The starting design is a 68-residue minibinder whose two helices lie against an Immunity MXAN-0049 protein domain-containing protein from Pseudomonas. Its structures are models, and any gain, loss or retention of binding is a computed verdict, not a measurement.

Target: MKILVPIDSYPERYWLSYDHKNSIDHLKFLECSPVSPNEGLTKLSFKRKVSLKDFRKFDYLFSDGPDVVSSRIADLISSSDFASNVQFVSCELAINGDVYLDYFVINYLVSEVAFDMDRSQYKPLIKSVPDGPKKFQYIVLKDRKPNSGIFRSAESNSHVVVSDEVAEFFKSNSVVGVEFVSEKDGI

Starting design: KLTKEEKEKLAAEEVKEIIDDFFEDLKKLKKEHSEGKINSEELSRKVKRKKREFKKLLVLVINLIAKL

Backbone model:
């Protein structure tokens, strides 16, 4: 197993802003359940002007809400053996004052246990909710083959985990924006 | 079930802790740089990564508390 993370050189200007006021509650994308079109909009934007030529080289984008993928990656995953692990949700991506519809929110539908909690370091995210979500200072993955190809960690729903096969699928298809690690610090 | 006022107080307390943790992480990175363990380019990238994680964590905590 590997954790899906931004590449180390991920441009700060490509970090998207999610319109939390006018969009679906981003916590719904952490619940590992499908969303319907009737639940609301998904609006994302760049805070600063970007070069379209350079930006369109990226296939996987991060935000202060859900993750976003290019149409190319949406099509590749939709043809894969793990297509049922994800849902692609239409979104409005504002770039330099124009709205683009050829990017999709990727909604992960599977929650699976992935972390070695004995070797990981964590504390309650909210002190008064000790059985609630954890804040991880350090994450170590179990040395196991997962049941799913791509999924959210049951121990920390903010983390996306992949099988070694899916990590190789991303690498062999030249997916730009992500890398894969076996352990990490921070959230 | 918490009242609106109780949620606002809890959010303020947890945000303060997240801010304190963030600055402690930055102090650790600056110390590693001063000790020669990382260079200035590595420091800049790690600081940017910590800022992204901090912003994402703030949004997550505020929204989770709102649902208590």

The binder's first helix rests on target I126 and forms salt bridges with target K123, K127 and K135. Its second helix runs from target D8 and W15, past I187 and L125, to H26 and L27. Each mutant is built on the incumbent, the best design so far, and compared with it.

The first mutant combines E17K, K56R and L57I. Binder E17 pairs with target K123 and K127, K56 grazes target S63 and G65, and L57 lies against target L125, K135 and I187. The predicted result is a tie. K17 loses both salt bridges and I57 retains only target K135, while R56 pairs with target D67, which may offset those losses.

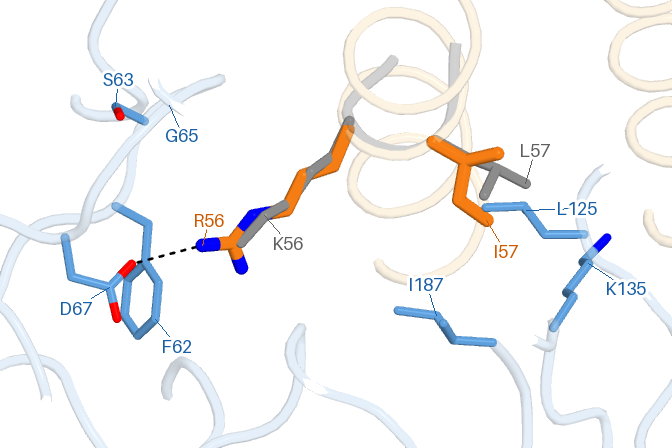
L57I and K56R near target D67, L125, K135 and I187, with old side chains gray, new ones orange and target residues blue. Dashes in these pictures mark polar contacts in a single prediction; the description keeps to bonds found in a majority of the models.

The next mutant carries K4Q, R45D and N63L. Binder K4 has no lasting target contact, R45 pairs with target D8, and N63 sits against target H26 and L27. With these included, the binder is expected to track the incumbent closely. Q4 and D45 make no stable contact, L63 keeps the same neighbors, and binder E53 pairs with target K184. The bridge to D8 appears dispensable here.

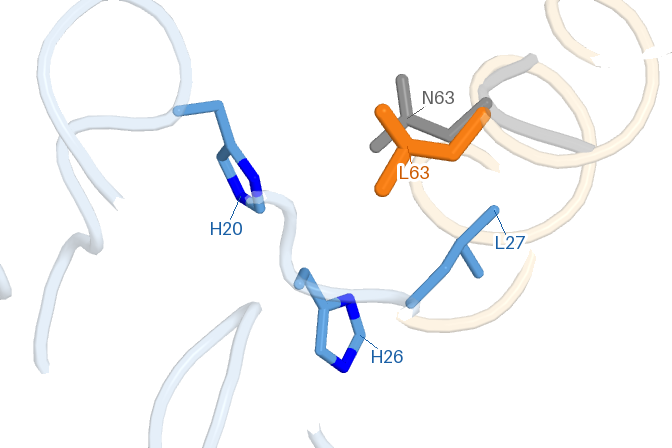
N63L beside target H20, H26 and L27.

I65T alters a binder residue resting on target I126. Given this mutation, the binder is predicted to bind no differently. Threonine keeps the contact, suggesting that a smaller β-branched side chain suffices.

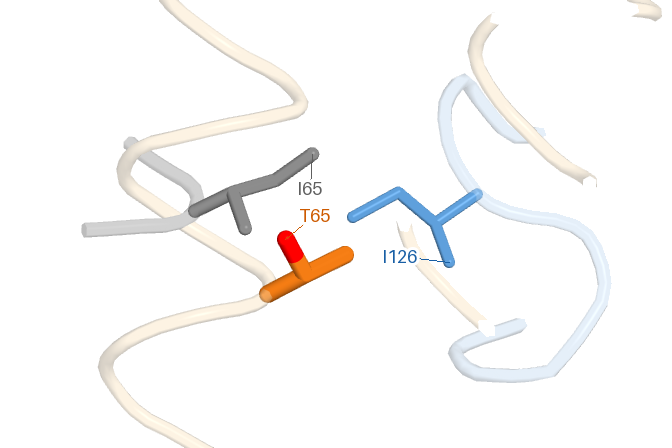
I65T beside target I126.

I18L changes a first-helix residue with no persistent target contact. Carrying it, the binder is predicted to bind better and becomes the incumbent. L18 lies against target K135. Leucine branches farther from the backbone than isoleucine, which may help it reach the lysine's hydrocarbon stem, and it also suits a helix better.

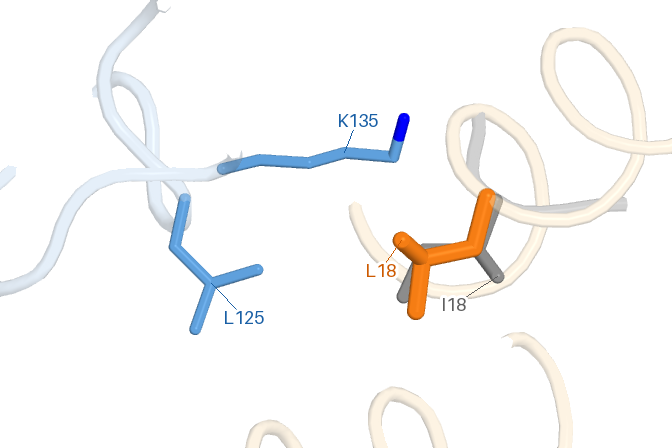
I18L near target L125 and K135.

E14D and R49D come next. Binder E14 rests on target I126 and hydrogen-bonds to the K127 backbone, while R49 brushes target D8. The predicted advantage goes to the incumbent. D14 preserves both interactions, but D49 makes no lasting contact. Placing an acid near target D8 may outweigh the contacts gained elsewhere.

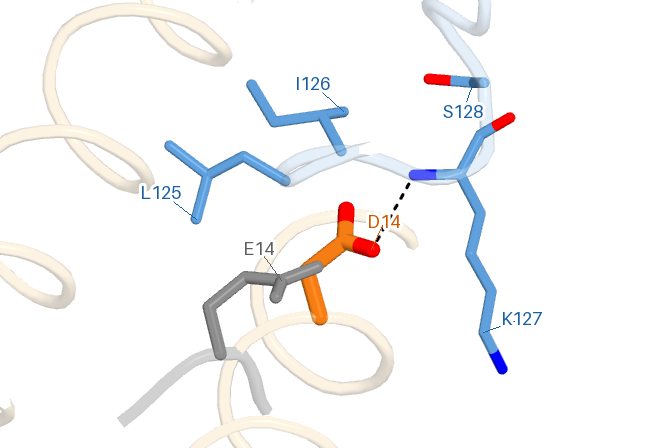
E14D beside target I126, K127 and S128.

L18Y and D21R alter two binder residues touching target K135, with D21 forming salt bridges to both K135 and K123. With this pair, the binder is expected to underperform the incumbent. Y18 still meets K135, but R21 loses both bridges and brings a positive charge close to K123. Repulsion is a plausible cause, although the tyrosine may contribute.

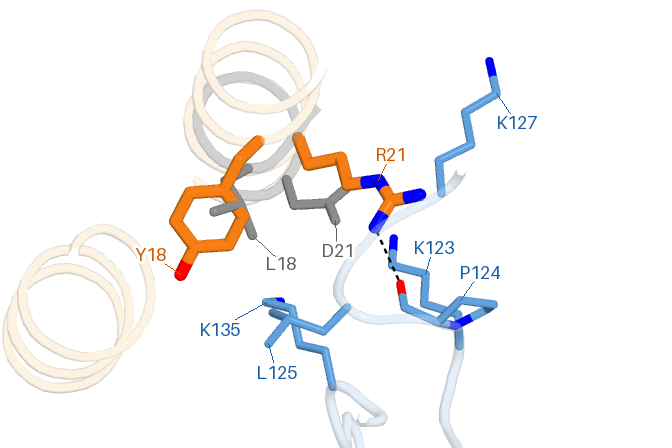
D21R and L18Y near target K123, K127 and K135.

The next mutant combines E14L, K56N and V59H. Binder E14 holds target I126 and the K127 backbone, K56 skims target S63 and D67, and V59 skims target H20, H26 and D64. Given these mutations, the binder is predicted to bind far worse. L14 cannot supply the hydrogen bond, N56 only grazes target D64, and H59 presses on target H26 and L27. The binder shifts, and its L18 and D21 lose their interactions with target K135. The missing hydrogen bond and the added bulk at 59 could both contribute.

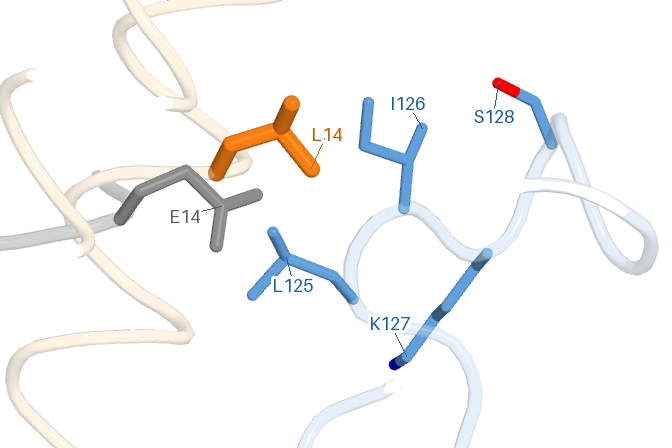
E14L beside target I126, K127 and S128.

E14D returns alongside K48R and E53W. Binder E14 has its usual contacts with target I126 and K127, K48 just reaches target E12, and E53 lies on target I187. Carrying all three, the binder is predicted to bind like the incumbent. D14 keeps its contacts, R48 hydrogen-bonds to the target D8 backbone, and W53 spreads over target S158, H159 and I187. This casts suspicion on R49D in the earlier E14D mutant, unless the new contacts mask a cost at 14.

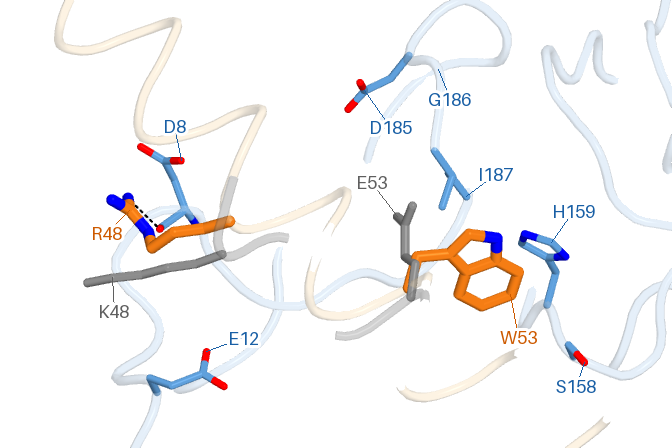
E53W and K48R near target D8, E12, S158, H159 and I187.

K56E and N63D introduce two acids. Binder K56 lightly contacts target S63 and D67, while N63 sits against target H26 and L27 and hydrogen-bonds to H26. The computed comparison is a tie. E56 meets target I187 and D63 retains only target L27, so the hydrogen bond to H26 seems inessential.

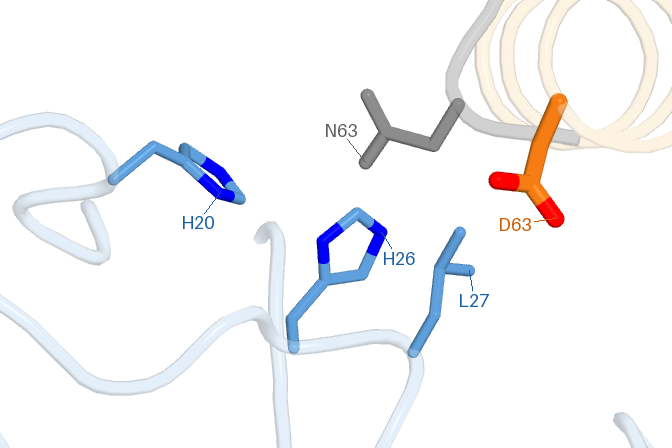
N63D beside target H20, H26 and L27.

L10I and L18T replace binder leucines resting on target I126 and K135, respectively. With both included, the binder is expected to fall behind the incumbent. I10 only brushes target S128, and T18 has no stable contact. Both replacements are β-branched and probably lack leucine's reach, consistent with the earlier comparison at 18.

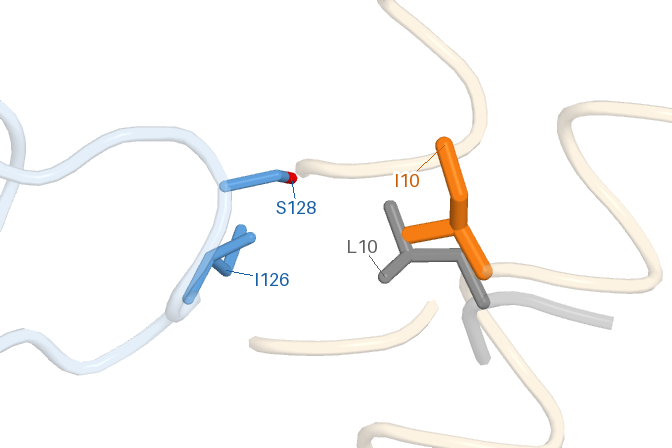
L10I near target I126 and S128.

The next mutant carries K55I, L57D and N63L. Binder K55 sits near the like-charged target K47, L57 lies on target K135 and I187, and N63 contacts target H26 and L27, hydrogen-bonding to H26. Given these mutations, the binder is predicted to bind better, and it becomes the incumbent. I55 settles against target W15 and D64, D57 touches target L125 and pairs with K135, and L63 keeps both neighbors. Binder L18 and D21 give up their packing and salt bridge with K135, respectively. Exchanging repulsion for nonpolar contact at 55 and adding an acid at 57 are plausible sources of the gain, but no mutation is isolated.

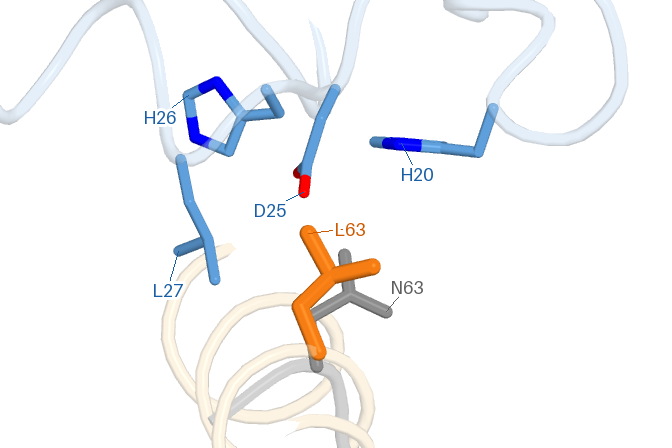
N63L beside target H20, D25, H26 and L27.

E14Q and V59N follow. Binder E14 now lies against target I126 and K127 and hydrogen-bonds to K127 and S128, while V59 skims target H20, H26 and D64. Carrying the pair, the binder is predicted to bind worse. Q14 keeps I126 and the K127 backbone bond but loses the rest. N59 bonds to the target D64 backbone, and binder L60 leaves target L125. Either the neutralized charge at 14 or the polar group at 59 could be responsible.

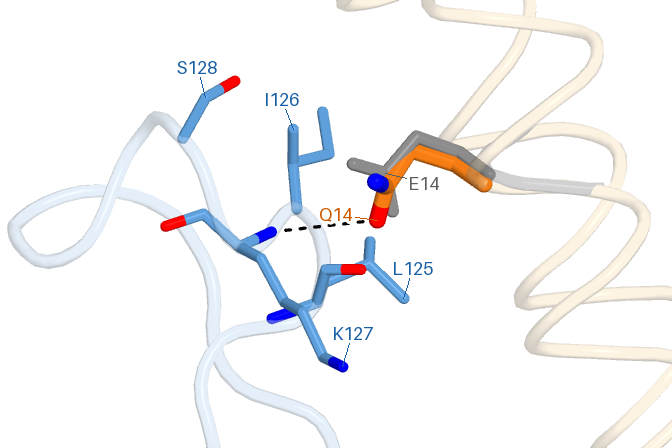
E14Q beside target I126, K127 and S128.

The next mutant pairs E32M with K48R. Binder E32 makes no lasting contact, while K48 rests on target E12 and bonds to the target Y10 backbone. The predicted advantage goes to the mutant, which becomes the incumbent. M32 lies against target I187, joined by binder K28 and L29. R48 bonds to the target D8 backbone and contacts both E12 and W15. Nonpolar cover for I187 and arginine's longer reach may both help, although K48R earlier appeared in a tie.

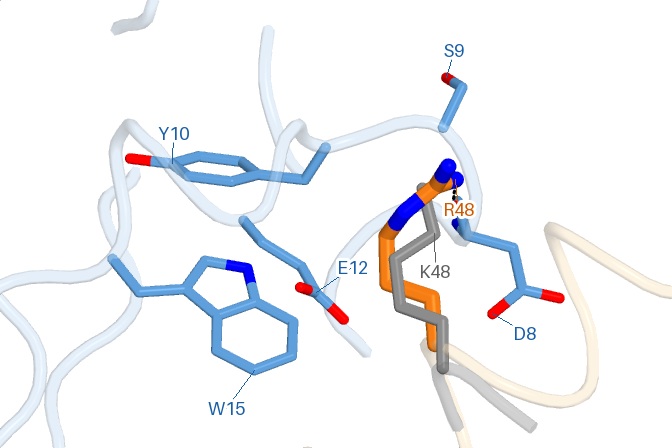
K48R near target D8, Y10, E12 and W15.

R49Y, V59E and L60F alter the second helix. Binder R49 touches target D8 and pairs with target D185, V59 rests on target D64, and L60 on target L125. With these included, the binder is expected to underperform the incumbent by a wide margin. Y49 loses the salt bridge, E59 brings an acid near target D64, and F60 extends to target L30 and P133. Poorer charge matching is a likely explanation, though the larger ring may also crowd the interface.

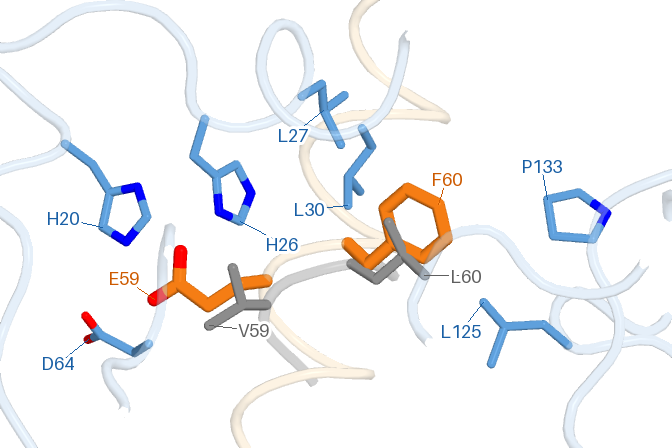
L60F and V59E near target H26, L30, D64, L125 and P133.

F54L and L64Y come next. Binder F54 has no persistent target contact, whereas L64 lies among target L27, I126 and P133. Given both mutations, the binder is expected to bind no differently. L54 remains off the interface and Y64 keeps I126 and P133, suggesting room for a ring.

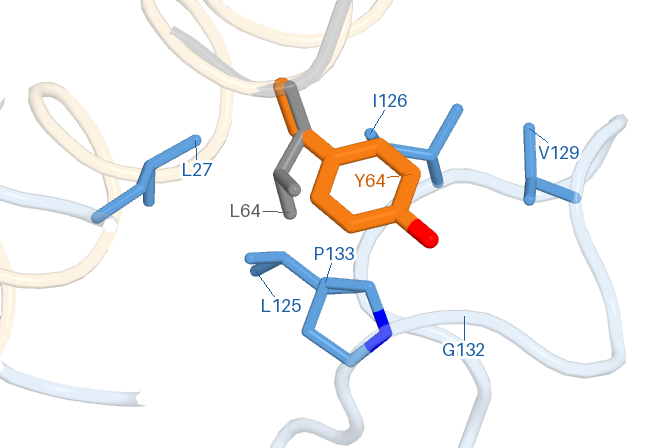
L64Y near target L27, I126 and P133.

L64Y is then paired with R45D. Binder L64 has the same three neighbors, and R45 touches target D8 without a salt bridge. Carrying these, the binder is predicted to bind like the incumbent. Y64 contacts target L27 and P133, and D45 still touches D8. The contacts do not explain why adjacent acids are tolerated here.

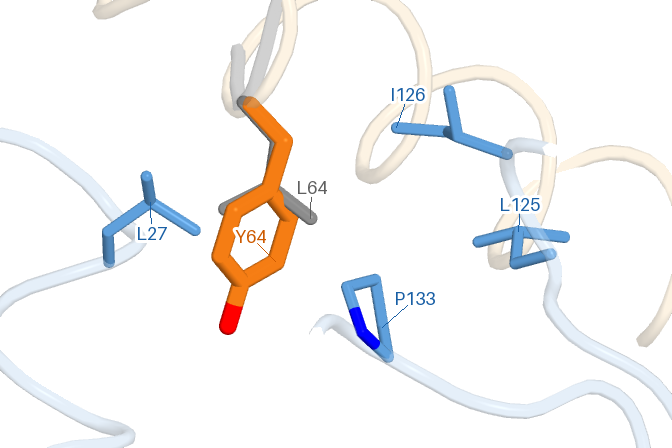
L64Y beside target L27, L125, I126 and P133.

L64Y is also tested alone, replacing the leucine among target L27, I126 and P133. The predicted result is a tie. Y64 keeps all three neighbors. Binder D57 exchanges packing on target K135 for a salt bridge, while binder K56 loses its bridge to target D67. The ring appears to fit without adding a net benefit.

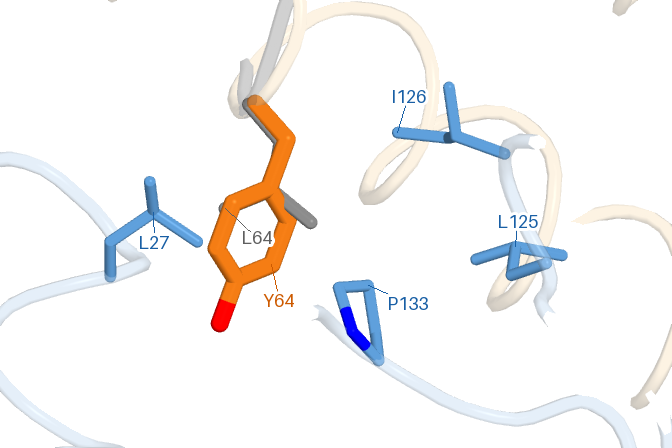
L64Y with target L27, I126 and P133.

The best design carries I18L, E32M, K48R, K55I, L57D and N63L. It is predicted to bind far better than the starting design, with a confidently modelled interface.

Final design: KLTKEEKEKLAAEEVKELIDDFFEDLKKLKKMHSEGKINSEELSRKVRRKKREFIKDLVLVILLIAKL

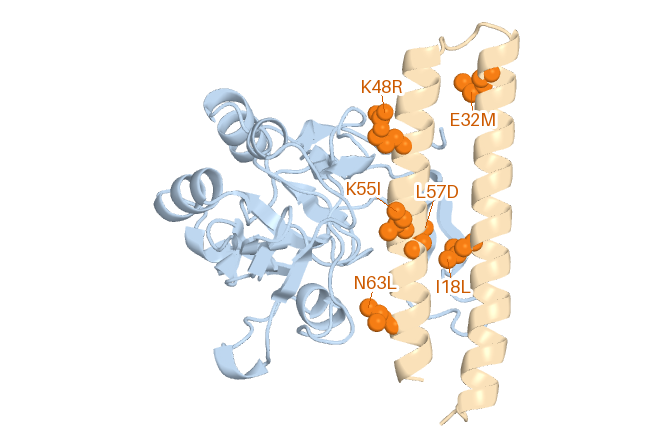
The final complex, with the target pale blue, the binder pale orange and the side chains that differ from the start as orange spheres.

The predictions favor a binder that matches two oppositely charged regions of this target and covers the nonpolar surfaces around them. Acids at binder 14, 17, 21 and 57 face the stretch containing target K123, K127 and K135, with 14 supplying a backbone hydrogen bond. Arginines at binder 48, 49 and 52 and lysines at 51 and 56 serve target D8, E12, D185 and D67. Favored nonpolar contacts are binder L18 on target K135, M32 on I187, I55 on W15, and the residues from 60 to 65 on target L27, L125, I126 and P133. Binder positions 45, 63, 64 and 65 tolerate some variation.

The models disfavor β-branched residues at binder 18. They also suggest avoiding a positive charge at 21, loss of the acid at 14 or the arginine at 49, and polar or bulky replacements for V59, although these changes were only tested in combinations and their individual costs remain uncertain.